Side-chain substitutions in a nanobody against a ParB/Sulfiredoxin domain-containing protein

The site on this ParB/Sulfiredoxin domain-containing protein mixes oily side chains with acidic and basic ones across helices and loops. A binder must cover the nonpolar patches without stranding charged groups away from water. All structures and binding effects described here come from computer prediction, and none has been measured at the bench.

Target sequence: MIEITAELIKDFLNDIDIKLVSTHNRLSLPVIKRIYKKMKYGIKFDEIKICDHLVIDGHHRYLSSLLAQIEIGTIKTLKTSATKEYKWDEVEFDENDWDTNHKIQYLNEKDAAYNELDVEIVNRIISE

Starting nanobody, the initial working design: QVQLVESGGGSVQAGGSLRLSCAASGRTDDFRLSAWFRQAPGKERENVAVIFREIEFTYYAESVKGRFTISRDNAKNTVYLQMNSLKPEDTAVYYCAALPPGGWFSLKSSHYHYWGQGTQVTVSS

The two are predicted to dock like this:
Amino acid sequence: MIEITAELIKDFLNDIDIKLVSTHNRLSLPVIKRIYKKMKYGIKFDEIKICDHLVIDGHHRYLSSLLAQIEIGTIKTLKTSATKEYKWDEVEFDENDWDTNHKIQYLNEKDAAYNELDVEIVNRIISE
Amino acid sequence: QVQLVESGGGSVQAGGSLRLSCAASGRTDDFRLSAWFRQAPGKERENVAVIFREIEFTYYAESVKGRFTISRDNAKNTVYLQMNSLKPEDTAVYYCAALPPGGWFSLKSSHYHYWGQGTQVTVSS
């Protein structure tokens, strides 16, 4: 399991032919790491939402899927006139965890249900 | 062309031990997950244990936790199930199963693509 840092993410993204671009200029590094870990342990996630080449929803899941080298599904959605486009090298990776402990547990339960697994399995994966 | 072959089954008295092996042949270098399932007469096939090929993570059904150990030898493309403190309730046909690359963590037999033919384990009281 690789250690994920902001520097690693930027180096990785420079080395691949990434197809989609961000509509957010900040993402949470701890959220990316947690989703990445779940993906490496075989936890399936729902589709991200895109418009043309833009990620509209699911930015953390998209980056985590690229780092984990798995495919994630996409579904088309709409953008607005307020939608902004950012190259991944313009994205700041915040060291603060944007999820509270309550939110983390809620997401573990949701992810377990989506995968038809006992939540204790997902809790154990996260504690690794 | 993938083939899984179980061995090591047999009859044993309660409290005894058996070690099952599952040898894989063909294009097996990308298996993500391997698992043991069992099926007793009149019952549905149930998961016993799961092991990842490349990650240090194992899962055990509650009924076997602490008594059974799943392990692997990637150089031999073989997965093992060490069964200790066997009980009559462990009597079943034991199957090994595997998921191809891109497979997700699952305890459902319907999600596994590759299967062995099974080996009988009988535990007498």
């Amino acid at each position: 399991m690789i250690e994920i840092t902001a520097e690693l993410i930027k180096d990785f993204l420079n080395d691949i032919d990434i197809k989609l671009v961000s509509t957010h200029n900040r993402l949470s590094l701890p959220v990316i790491k947690r989703i990445y870990k779940k993906m490496k342990y075989g936890i399936k996630f729902d589709e991200i939402k895109i418009c043309d080449h833009l990620v509209i929803d699911g930015h953390h899941r998209y980056l985590s899927s690229l780092l984990a080298q798995i495919e994630i599904g996409t579904i088309k959605t709409l953008k607005t006139s307020a939608t902004k486009e950012y190259k991944w090298d313009e994205v700041e990776f915040d060291e603060n965890d944007w999820d509270t402990n309550h939110k983390i547990q809620y997401l573990n339960e949701k992810d377990a249900a989506y995968n038809e697994l006992d939540v204790e399995i997902v809790n154990r994966i996260i504690s690794e | 062309q993938v083939q899984l072959v179980e061995s090591g089954g047999g009859s044993v008295q309660a409290g005894g031990s058996l070690r099952l092996s599952c040898a894989a042949s063909g294009r097996t270098d990308d298996f993500r997950l391997s698992a043991w399932f069992r099926q007793a007469p009149g019952k549905e096939r149930e998961n016993v244990a799961v092991i990842f090929r490349e990650i240090e993570f194992t899962y055990y059904a509650e009924s076997v936790k602490g008594r059974f150990t799943i392990s692997r030898d990637n150089a031999k493309n073989t997965v093992y199930l060490q069964m200790n403190s066997l009980k009559p309730e462990d009597t079943a046909v034991y199957y090994c199963a595997a998921l191809p690359p891109g497979g997700w963590f699952s305890l459902k037999s319907s999600h596994y693509h590759y299967w062995g033919q099974g080996t009988q384990v009988t535990v007498s009281s």

Numbering is sequential along each chain, without an antibody scheme. Substitutions always refer to the binder.

1. F105L, L107N and K108G alter CDR3. F105 hydrogen-bonds backbone to backbone with target G42 and packs against G42, L117 and I121; L107 meets target L117, and K108 pairs with target E116. The candidate scores far below the starting design, with no reliable binding geometry. Losing nonpolar cover and a salt bridge together may be too costly.

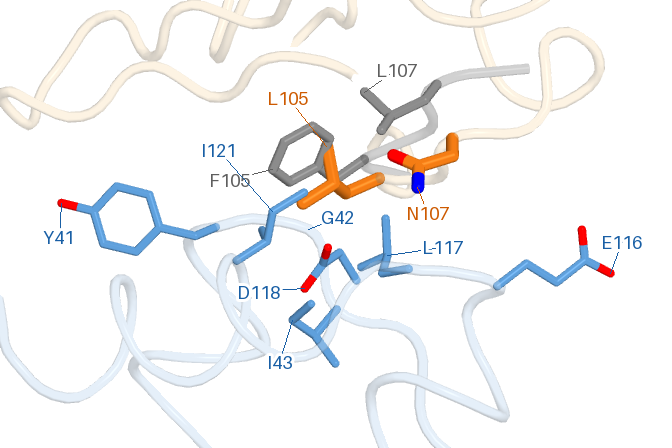
F105L and L107N near target G42, L117 and I121, with old side chains gray, new ones orange and target residues blue. Throughout, dashed lines are the polar contacts of just the one model drawn; the text counts only contacts that most of the models share.

2. R32N, F52I and K108R replace a CDR1 arginine bonded to the backbone of target M39 and K40, a CDR2 ring against target Y41, and the partner of target E116. Binding is less likely, by the model. The nanobody docks differently: N32 has no stable partner, I52 meets target L8 and R108 pairs with target D15, suggesting that the original anchoring has weakened.

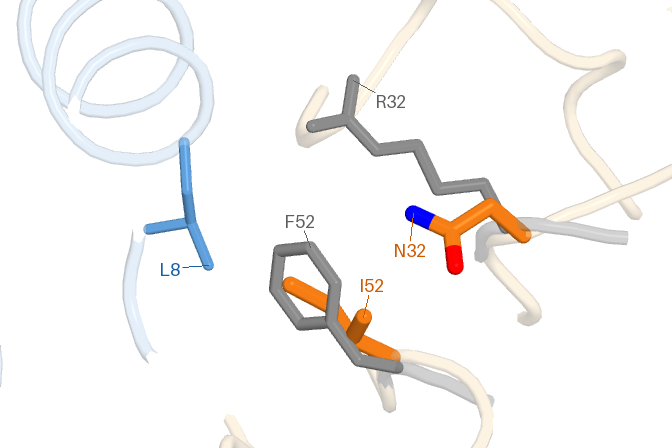
R32N and F52I with target L8, the old binder superposed on the new pose.

3. F52I and W104Y shrink the residue against target Y41 and the CDR3 ring lying across target G42, I43, K44 and I70. The pair scores below the working design. I52 still reaches Y41, but Y104 keeps only G42 and K44, and binder I55 leaves target K40. Reduced packing is a plausible cause.

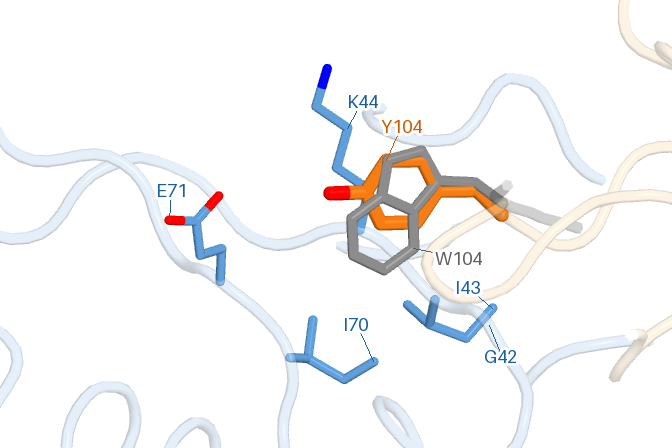
W104Y beside target G42, I43, K44 and I70.

4. F52I and W104Y, at the same Y41 and G42 patches of the target, are joined by P101R at a CDR3 position without stable contact. The model again finds binding less likely. R101 gains no partner and the same packing is lost; a new salt bridge from binder E54 to target K40 apparently cannot compensate.

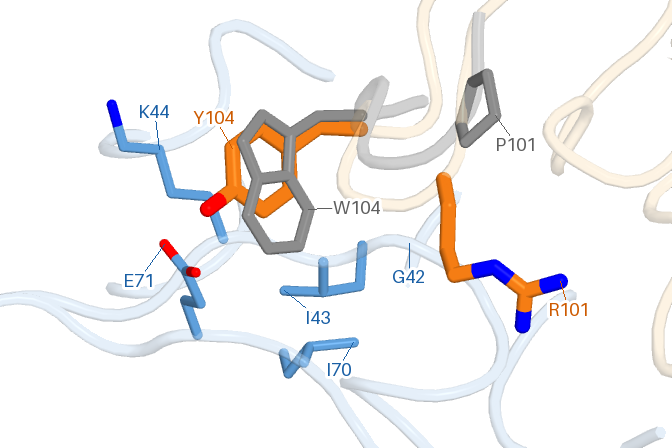
W104Y and P101R, with target G42, I43, K44 and I70.

5. R53P, F57Y and W104Y change a noncontacting CDR2 arginine, the ring against target Y41, R124 and I125, and the tryptophan over the target's G42 loop. This candidate falls far below the working design. No dependable complex emerges; proline may distort CDR2, though its effect is not isolated.

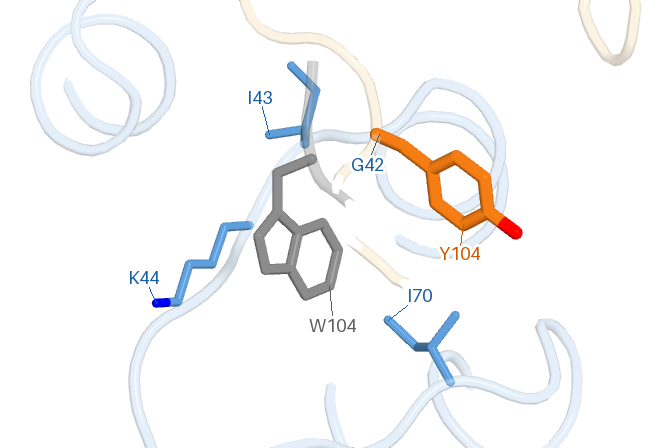
W104Y superposed on the earlier pose, near target G42, I43, K44 and I70.

6. E56D shortens a CDR2 acid that grazes target E128, while W104Y again replaces the tryptophan over the target's G42 loop. The candidate scores above the starting design and becomes the working design. D56 has no stable contact, and Y104 packs against target G42 and K44. Withdrawing one acid from another may ease repulsion. Tyrosine is evidently acceptable at 104, which casts suspicion on F52I in candidates 3 and 4.

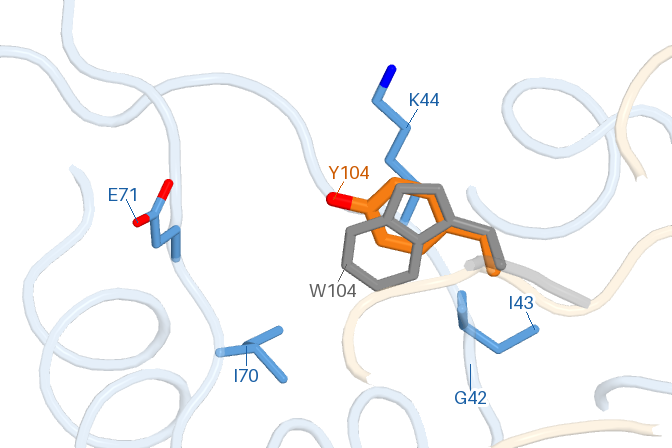
W104Y next to target G42, I43 and K44.

7. F57Y, G103R and K108A affect the ring against target Y41, R124, I125 and E128, a glycine brushing target G42, and the salt bridge to target E116. Predicted binding becomes far less likely, and no pose is trustworthy. Arginine may crowd a turn that suits glycine, but the substitutions cannot be separated.

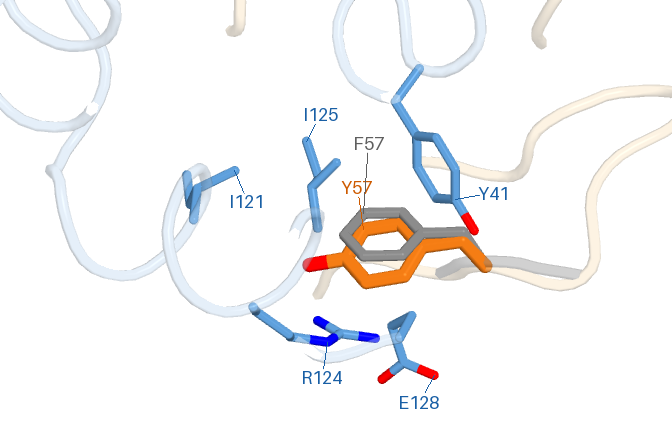
F57Y superposed on the earlier pose, among target Y41, R124, I125 and E128.

8. F105L and H111N replace the ring against target G42, L117 and I121 and a histidine just within reach of target E116. The candidate scores about level with the working design, which is retained. L105 keeps the backbone bond and the packing on G42 and L117 but loses I121, while N111 makes no stable contact. Leucine appears an adequate nonpolar stand-in.

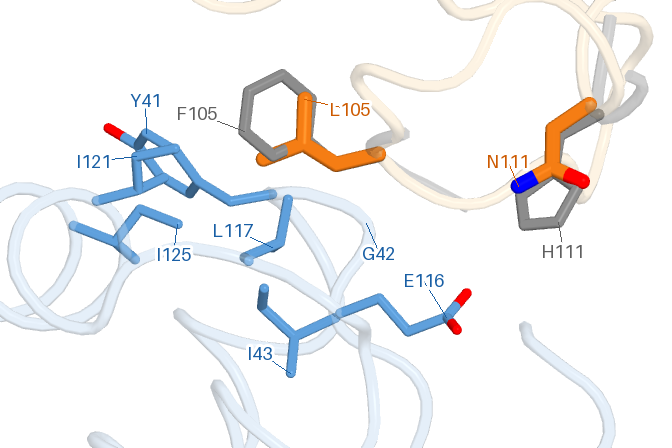
F105L and H111N, with target G42, E116, L117 and I121.

9. D30N neutralizes a noncontacting CDR1 acid, F57Y adds a hydroxyl to the ring against target Y41, R124, I125 and E128, and F105L trims the residue over target G42, L117 and I121. By the model, this candidate is more likely to bind, and all three substitutions carry forward. The pose shifts: Y57 moves to target E120 and I121, L105 retains its predecessor's contacts, and N30 remains unengaged. Binder F52 gains target I121 and I125, and binder R32 gains target Y41. This packing may outweigh lost contacts with target M39, K40 and R124.

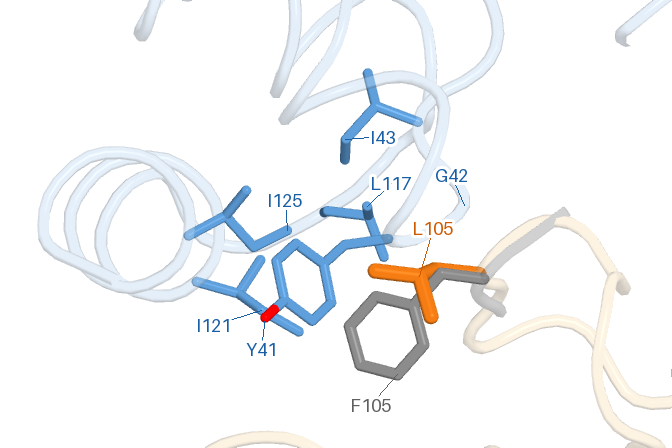
F105L among target G42, L117 and I121.

10. R32Q, Y104T and S106F change the arginine contacting target K40 and Y41, the ring over target G42, I43 and K44, and a serine at the edge of target L117. The result scores far below the working design. No credible complex forms, perhaps because two contacting side chains shorten while bulk is added nearby.

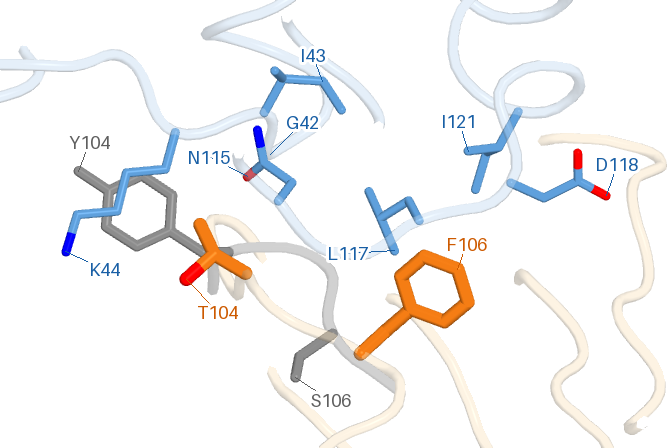
Y104T and S106F superposed on the earlier pose, near target G42, K44 and L117.

11. Y59F removes a CDR2 hydroxyl from a residue skimming target D118, L105R replaces the leucine against target G42, L117 and I121, and S106D acidifies the serine beside L117. The model rates binding far less likely and settles on no pose. Two charges at a nonpolar patch would probably be costly to bury.

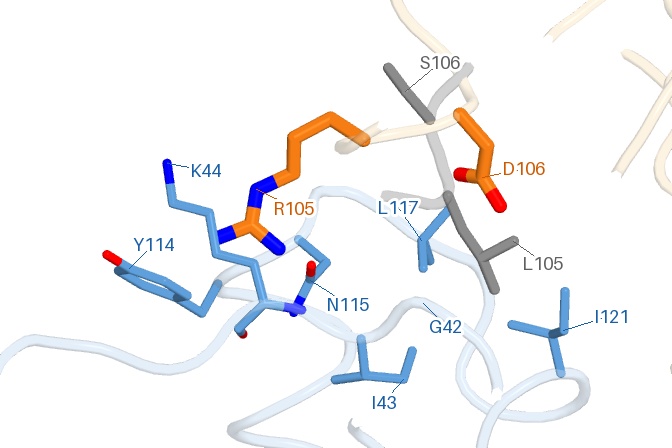
L105R and S106D superposed on the earlier pose, near target G42, L117 and I121.

12. D56A, Y104M and S106F alter a residue whose backbone bonds to target R124, the ring over the target's G42 loop, and the serine near target L117. The score drops far below that of the working design, and the placement is unresolved. As in candidate 10, losing the ring at 104 or enlarging 106 could be responsible.

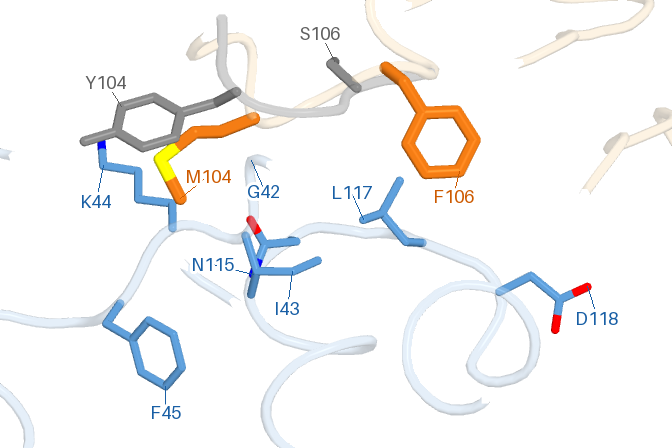
Y104M and S106F superposed on the earlier pose, near target G42, K44 and L117.

13. F52G, Y57M and L107V replace rings against target Y41, I121 and I125 and against target E120 and I121, plus a leucine grazing target E116 and L117. The candidate is far less likely to bind, by the model. None of the new residues holds a contact. Binder Y59 gains target I121, but seemingly cannot replace two aromatic side chains.

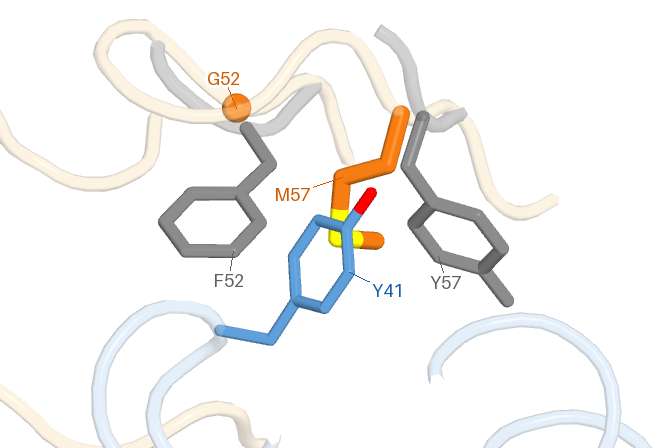
Y57M and F52G with target Y41, the old binder superposed on the new pose.

14. L99I and S109P change noncontacting CDR3 residues, and K108A removes the lysine paired with target E116. This combination scores above the working design and replaces it. A108 packs against E116, while I99 and P109 stay unengaged. Binder Y57 and Y59 gain hydrogen bonds to target E120 and D118, respectively, although binder R32 and F52 lose packing on target Y41, and F52 also leaves I125. Proline may stiffen the loop favorably, but no single substitution can be credited.

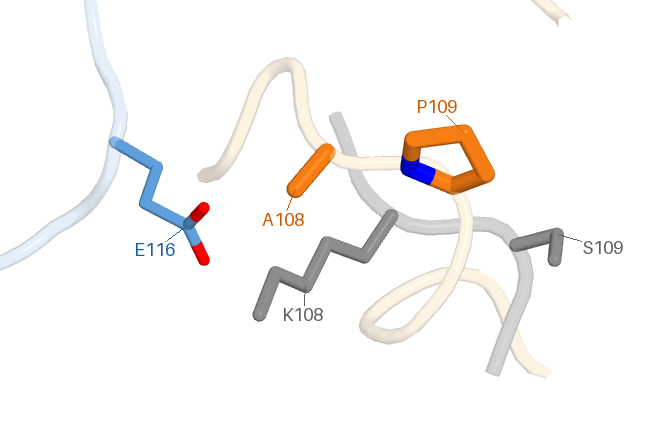
K108A and S109P, with target E116.

15. R32L, L105N and S106Y replace the arginine bonded to the target K40 backbone, the leucine against target Y41, G42 and L117, and a serine now bonded to the target N115 backbone. The candidate lands far below the working design, without a convincing pose. Asparagine plausibly suits the oily patch poorly, and both hydrogen bonds are put at risk.

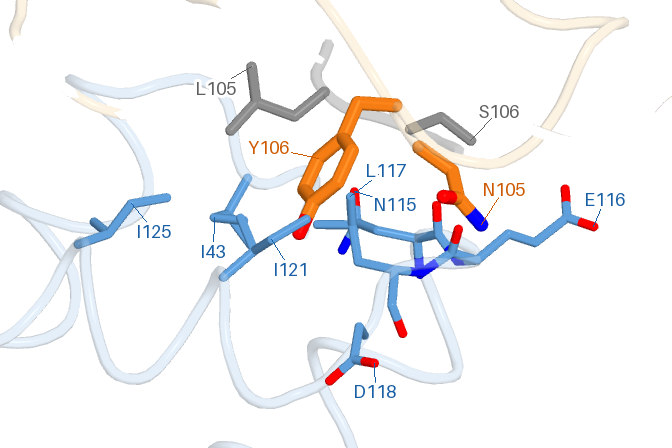
L105N and S106Y superposed on the earlier pose, near target N115, L117 and I121.

16. R32T shortens the partner of the target K40 backbone, and Y59K replaces a tyrosine that bonds to target D118 and packs against D118, E120 and I121. Modelled binding is far less likely, with no reliable geometry. Lysine complements the acids in charge but lacks the ring's flat surface, and threonine probably cannot reach K40.

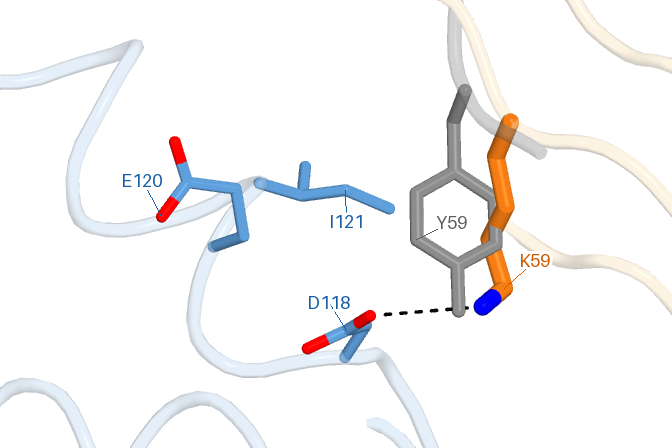
Y59K near target D118, E120 and I121.

17. F52W, Y57W and A108L enlarge the residues against target I121, target E120 and R124, and target E116, respectively. The candidate scores below the working design. In a shifted pose, W52 bonds to the target Y41 backbone, W57 trades E120 for target Y41, I125 and E128 while keeping R124, and L108 stays against E116. Binder E54, I55 and D56 all lose contacts, suggesting that the larger rings displace CDR2.

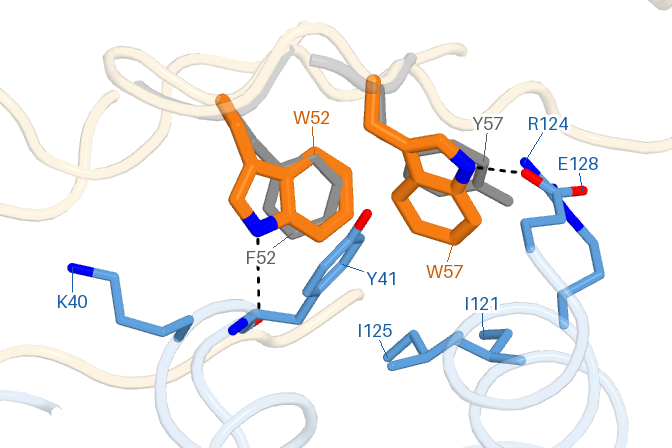
Y57W and F52W near target Y41, R124, I125 and E128, the old binder superposed on the new pose.

Candidate 14 is the best design overall. It carries D30N, E56D, F57Y, L99I, W104Y, F105L, K108A and S109P, scores far above the starting nanobody, and has a confidently predicted interface.

Final sequence: QVQLVESGGGSVQAGGSLRLSCAASGRTDNFRLSAWFRQAPGKERENVAVIFREIDYTYYAESVKGRFTISRDNAKNTVYLQMNSLKPEDTAVYYCAAIPPGGYLSLAPSHYHYWGQGTQVTVSS

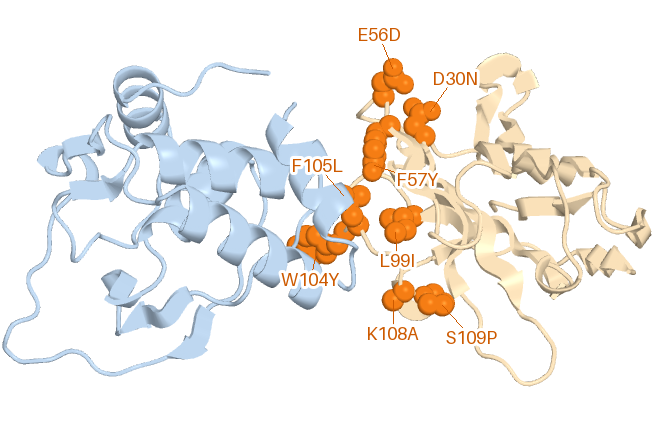
The final complex, with the target pale blue, the binder pale orange and side chains that differ from the start as orange spheres.

The predictions favor a CDR3 with an aromatic residue at 104 over target G42 and K44, and leucine or phenylalanine at 105, covering target L117 while its backbone bonds to G42. A small serine at 106 and leucine at 107 extend the backbone bonding to target N115 and E116. Alanine can serve at 108, so the salt bridge to E116 appears dispensable.

In CDR2, the model favors phenylalanine at 52 against target I121, and tyrosines at 57 and 59, which combine packing with hydrogen bonds to target E120 and D118. Binder R32 reaches the target K40 backbone, and framework K65 pairs with target E120. The changes to avoid, judged only from combined substitutions, are replacing R32 or F52, removing the rings at 57, 59 or 104, making 105 polar, and adding bulk or charge at 106.